Scientist: The target is the photosystem II reaction center protein Psb28 from Synechococcus sp.

Target sequence: MATIEFSPGIPEVPTQVRLLKSKTGKRGSAIFRFEELKSDTQSILGMRMIDEEGELTTRNIKAKFLNGEFKALEVIYDMETEAEWERFLRFMERFSAANQMGMA

Starting minibinder: GPPRYSLLVLNEKGEPLAFIKDLSEDEMRFYADLLTDYDDDTKVIGGERAKVKVYEDTPESRAYLKKLQKQYPDVVIFEWEFRGWSLPNQ

Modelled complex:
Amino acid sequence: MATIEFSPGIPEVPTQVRLLKSKTGKRGSAIFRFEELKSDTQSILGMRMIDEEGELTTRNIKAKFLNGEFKALEVIYDMETEAEWERFLRFMERFSAANQMGMA
Amino acid sequence: GPPRYSLLVLNEKGEPLAFIKDLSEDEMRFYADLLTDYDDDTKVIGGERAKVKVYEDTPESRAYLKKLQKQYPDVVIFEWEFRGWSLPNQ
Repeated sequence: MATIEFSPGIPEVPTQVRLLKSKTGKRGSAIFRFEELKSDTQSILGMRMIDEEGELTTRNIKAKFLNGEFKALEVIYDMETEAEWERFLRFMERFSAANQMGMA
Repeated sequence: GPPRYSLLVLNEKGEPLAFIKDLSEDEMRFYADLLTDYDDDTKVIGGERAKVKVYEDTPESRAYLKKLQKQYPDVVIFEWEFRGWSLPNQ
């Protein structure tokens, strides 16, 4: 089972995930956008990506508001190596299948 | 062909954090909006506050950005490699 959590035990599903990769293939960045959250945004400190292989984490998180109203949480997961990239892709294949996300 | 775009992502000191190349107009608009952190409307939980400069790809802008990339060789250059996911449209 592959899940994303900001608060322990509260699964979250992003509306969109986008991927950027360098031409050399070593550096990459995954950008998540959550337009609805179950977790309390004021208590978020990090994002955990959890599957059968373990956890991936990031703290690169920004909450976007308009006139005090929450609009989106935007999360960036940076990858420095091909191994990190390949591990992330395995997580996303499991996560997207489990949550009926399509390719964009 | 249709115009292509490049983005320069900068920290608050104006130093490059990333270069993003070869975007469509829709991709450029998406990433420029996503990666710009507004003083009044963005709460930074973690990471660096950033702003974005947008360039339409022309011989002049490509030359400028290539020169800047040589000045900052450790800053990542993302070529757009498009394998994203989304929830189905509602």

All structures and binding outcomes here are computed predictions, not measurements.

What happens with binder loop substitutions Asp41 to Gly and Gly84 to Asp? The originals make backbone hydrogen bonds with target Phe65 and Ala104, respectively.

Colleague: The pair is predicted to weaken binding, so the start remains our template. Both bonds persist and Asp84 adds a salt bridge to target Arg18, while binder Leu87 loses packing against target Thr15. Neither substitution can be blamed individually.

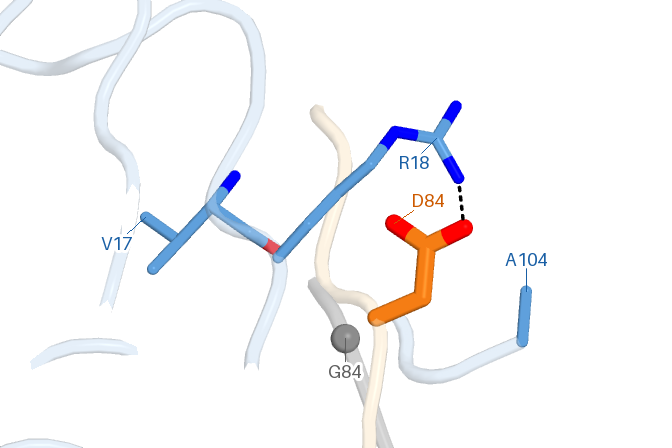
Gly84 to Asp near target Arg18 and Ala104, with the old residue gray, the new orange and the target blue. Here and below, any dashes link polar atoms that lie close in one sampled model; only those that persist from model to model count as bonds in the text.

Scientist: And Arg83 to Val with Gly84 to Tyr? In that loop, Arg83 grazes target Leu19, Leu89 and Met103.

Colleague: This variant is less likely to bind, by the model. Val83 bonds to target Leu19's backbone and Tyr84 meets target Arg18, but binder Leu87 stops packing against target Val13 and Thr15, which may outweigh those gains.

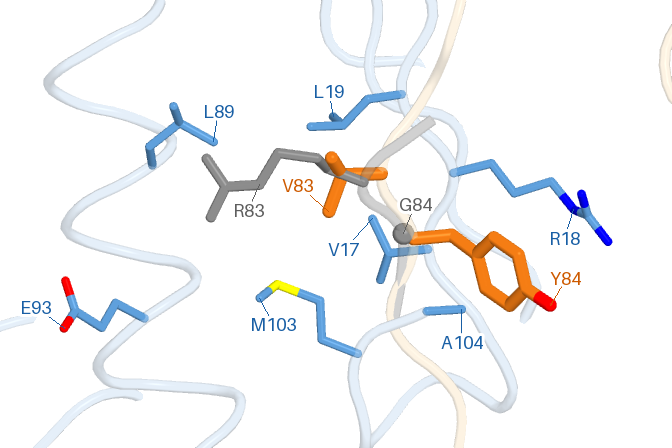
Arg83 to Val and Gly84 to Tyr near target Arg18, Leu19, Met103 and Ala104.

Scientist: What about Leu35 to Ile, in the binder's first helix? The leucine lightly touches target Ile31 and Ile76.

Colleague: It is predicted to be strongly deleterious, with no reliable placement of the binder. Isoleucine branches beside the backbone, which may suit this helical position poorly.

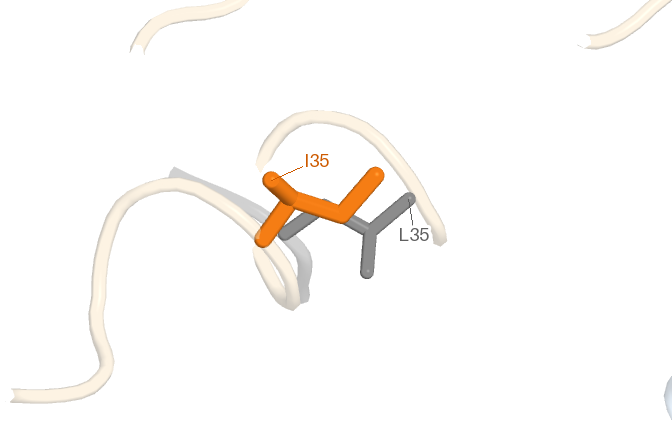
Leu35 to Ile, with the old binder overlaid on the new pose.

Scientist: Suppose we combine Ile45 to Tyr, Phe82 to Trp, Ser86 to Leu and Pro88 to Gln? Strand residue Ile45 sits against target Ile44, Leu45 and Ile61. The loop residues respectively contact target Ala104, bond to Gly102 and brush Gln100.

Colleague: Predicted binding weakens sharply, and no dependable complex emerges. Tyrosine might crowd Ile45's hydrophobic site, but simultaneous substitutions obscure the cause.

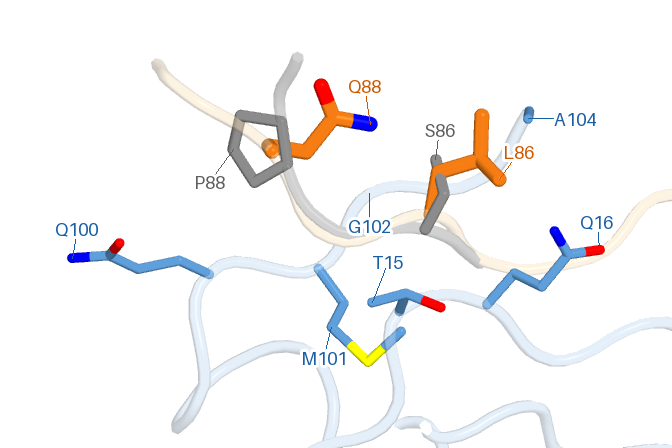
Ser86 to Leu and Pro88 to Gln near target Thr15, Gln100 and Gly102.

Scientist: How about Asp33 to Ser and Asp37 to Ser? Helical Asp33 lies near the target's like-charged Glu74, while loop residue Asp37 forms salt bridges with target Lys62 and Lys64.

Colleague: The model makes binding much less likely. Ser33 has no stable contact, Ser37 only skims target Lys62, and the binder shifts. Removing both acids together may leave too little attraction to those lysines.

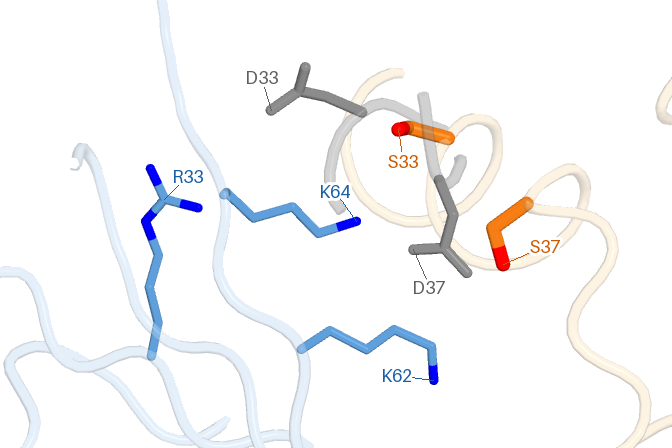
Asp33 to Ser and Asp37 to Ser near target Arg33, Lys62 and Lys64.

Scientist: What does Tyr31 to Phe do? This helix residue rests on target Leu20 and Ile31.

Colleague: It is predicted to be neutral and is not kept. Phenylalanine retains both contacts and adds target Arg18, suggesting the hydroxyl is dispensable.

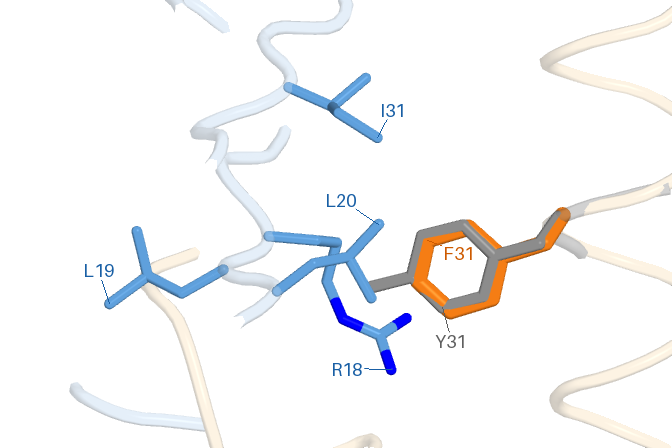
Tyr31 to Phe beside target Arg18, Leu20 and Ile31.

Scientist: And Gly47 to Tyr, Phe78 to Tyr, Glu81 to Val and Gly84 to Val? Strand residue Phe78 covers target Leu20, Lys21, Gly28 and Ser29. In the loops, Gly47 grazes target Arg59 and Asn60, Glu81 grazes Leu19 and Lys21, and Gly84 bonds to Ala104.

Colleague: Together they are predicted to weaken binding greatly. Tyr47 and Tyr78 hydrogen-bond to target Lys62 and Ser29, and both valines find packing, but binder Leu34 and Thr36 lose their bonds to target Lys64. The added bulk may displace existing contacts.

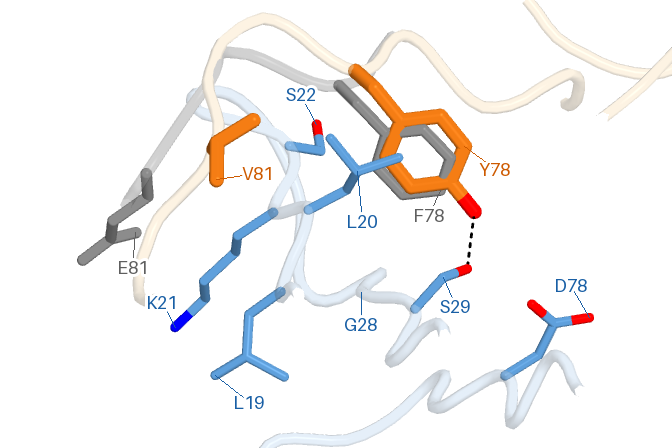
Phe78 to Tyr and Glu81 to Val near target Leu20, Lys21 and Ser29.

Scientist: What about Tyr31 to Phe, Leu34 to Ala, Leu35 to Tyr and Asp41 to Gly? Helical Leu34 contacts target Ile31, Glu74 and Lys64; the others sit as described earlier.

Colleague: This variant is predicted to strengthen binding and becomes the template. Tyr35 settles against target Leu20 and Ile76, Ala34 keeps only Ile31, and binder Asp26 gains a salt bridge to target Arg18. Redistributing bulk may seat the helix better, though no single substitution earns the credit.

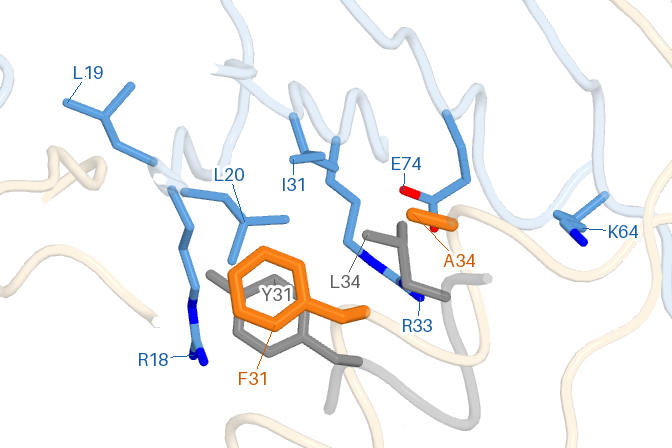
Tyr31 to Phe and Leu34 to Ala near target Arg18, Leu20, Ile31 and Glu74.

Scientist: How do Glu27 to Asp, Asp33 to Ser, Phe82 to Ala and Trp85 to Phe fare? Helical Glu27 brushes target Arg18, Asp33 now engages target Arg33 and Lys64, and Phe82 skims Ala104. Loop residue Trp85 nestles among target Val17, Leu19, Met92, Ser96, Met101 and Met103.

Colleague: Predicted binding hardly changes, so the template stays. Asp27 forms a salt bridge with target Arg18 and Ser33 bonds to target Glu74, while Phe85 loses Leu19 and Met101. Gains and losses may cancel.

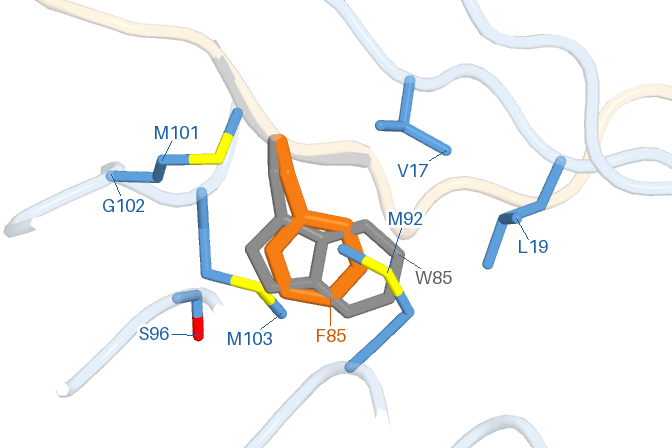
Trp85 to Phe among target Val17, Met92, Ser96 and Met103.

Scientist: And Trp85 to Phe alone, in that same pocket?

Colleague: It is predicted to be neutral, and tryptophan stays. Phe85 loses the backbone bond to target Val17 but contacts Leu19, Leu89, Met92, Glu93 and Met103. The pocket apparently accommodates either ring.

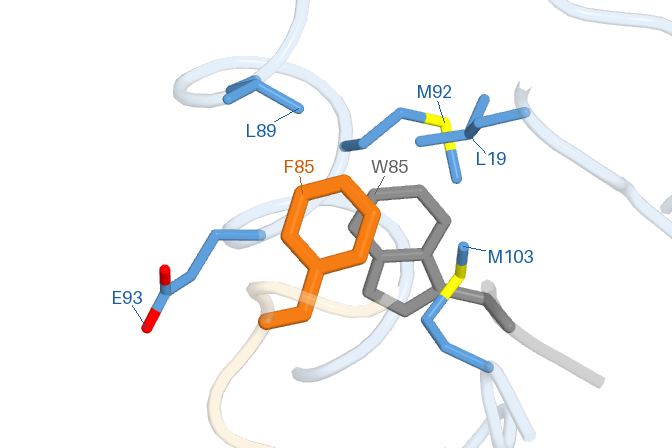
Trp85 to Phe near target Leu19, Leu89 and Met92, with the old binder overlaid on the new pose.

Scientist: What of Tyr35 to Asp, Thr42 to Gln, Gly84 to Trp and Trp85 to Leu? Strand residue Thr42 touches target Lys62 and Lys64, while the others hold the Leu20 patch, Ala104 and the pocket.

Colleague: By the model, this variant is far less likely to bind. Its placement is uncertain, so contacts cannot explain why. Putting a charge against hydrophobic target Leu20 and Ile76 is one plausible cost.

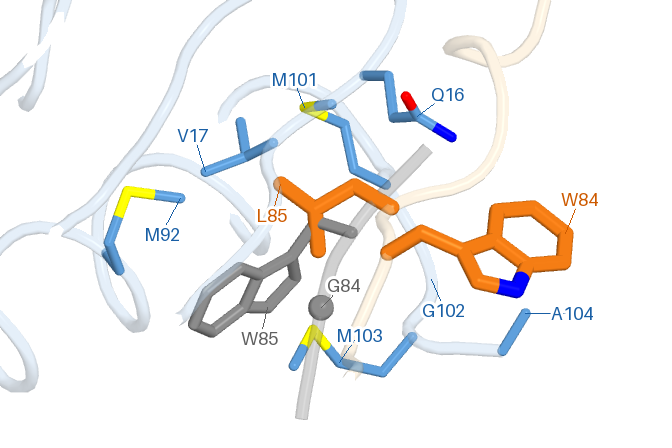
Gly84 to Trp and Trp85 to Leu near target Val17, Met92 and Ala104.

Scientist: How about Thr36 to Asp with Gly84 to Asp? These loop residues bond through their backbones to target Lys64 and Ala104.

Colleague: The predicted effect is neutral, and neither is retained. Both bonds survive, and Asp84 engages target Gln16 and Arg18. Binder Glu81 loses its hold on target Leu19, possibly offsetting that gain.

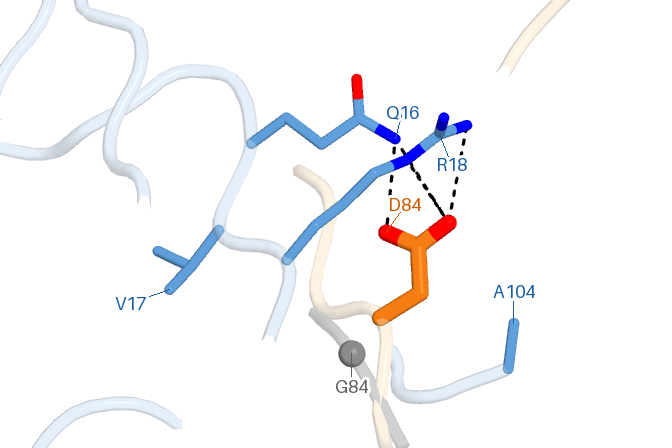
Gly84 to Asp beside target Gln16, Arg18 and Ala104.

Scientist: And Glu81 to Val alone? In this template, the glutamate pairs with target Leu19's backbone and lies against Leu19 and the target's own Trp85.

Colleague: It is predicted to be slightly beneficial and joins the template. Val81 only grazes target Leu19 and Leu20, but binder Trp80 and Phe82 gain backbone bonds to target Lys21 and Leu19. Valine's preference for extended backbones may help this pairing.

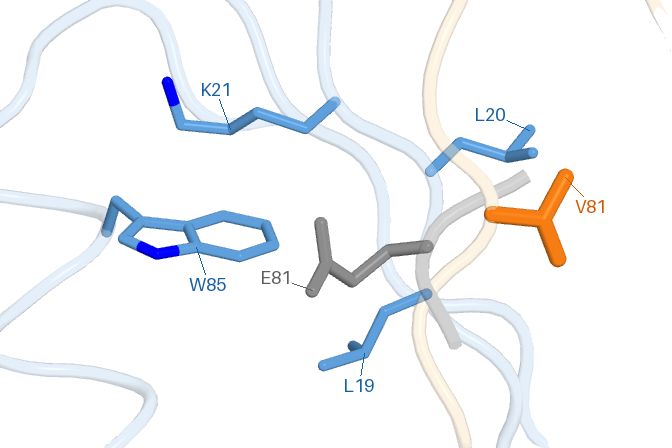
Glu81 to Val near target Leu19, Leu20, Lys21 and Trp85.

Scientist: What about Asp37 to Ser with Trp80 to Lys? Asp37 now bridges only to target Lys62, and strand residue Trp80 contacts target Lys21 and Lys23.

Colleague: The pair is predicted to strengthen binding, and both are kept. Each new residue makes only glancing contact, yet binder Val81 now packs against target Leu19 and Leu20 and takes over the Leu19 backbone bond. The strand may settle better, although the two contributions cannot be separated.

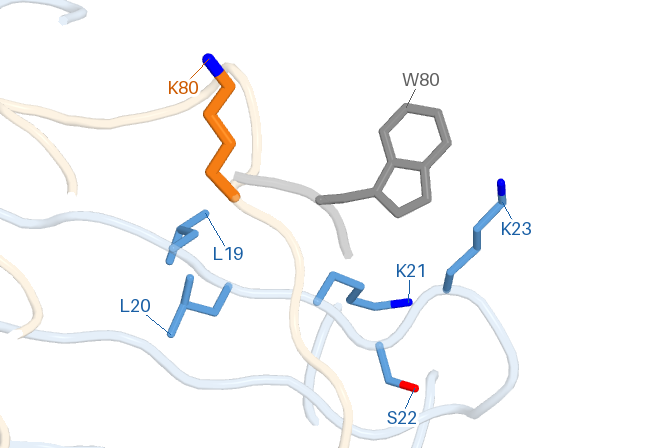
Trp80 to Lys near target Leu19, Leu20, Lys21 and Lys23.

Scientist: Which design ranks highest overall?

Colleague: That last variant, which is predicted to bind far better than the start and has a confidently modelled interface. It carries Phe31, Ala34, Tyr35, Ser37, Gly41, Lys80 and Val81.

Final sequence: GPPRYSLLVLNEKGEPLAFIKDLSEDEMRFFADAYTSYDDGTKVIGGERAKVKVYEDTPESRAYLKKLQKQYPDVVIFEKVFRGWSLPNQ

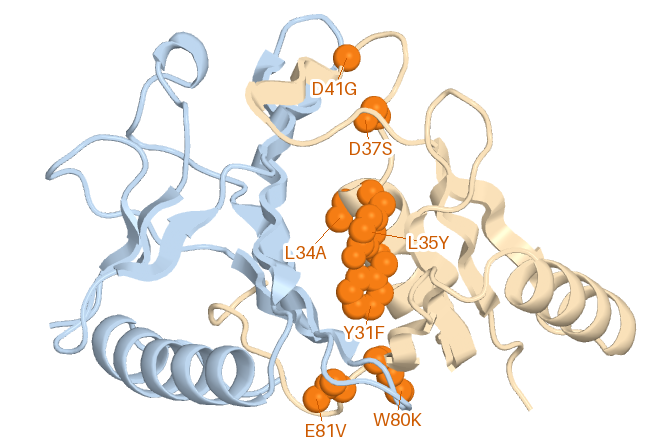
The final complex, with the target pale blue, the binder pale orange and side chains that differ from the start as orange spheres.

Scientist: So what does this target want from a binder?

Colleague: The predictions favor backbone pairing supported by hydrophobic side chains. Binder positions 41 to 46 run along target Arg59 to Phe65, with aliphatic Ile45 supplying packing. Positions 79 to 87 pair with target Thr15 to Lys21 and the C-terminus, with valine slightly preferred at 81. Aromatics at binder positions 31, 35 and 78 surround target Leu20, and tryptophan or phenylalanine at 85 fills the pocket by target Met92. Binder acids at 26 and 33 complement target Arg18 and Arg33, though extra salt bridges guarantee no gain.

The predictions disfavor isoleucine at binder position 35 and removing the acids at 33 and 37 together. Aspartate at 35 and bulkier residues at 45 or 84 also look risky, although those appear only alongside other substitutions.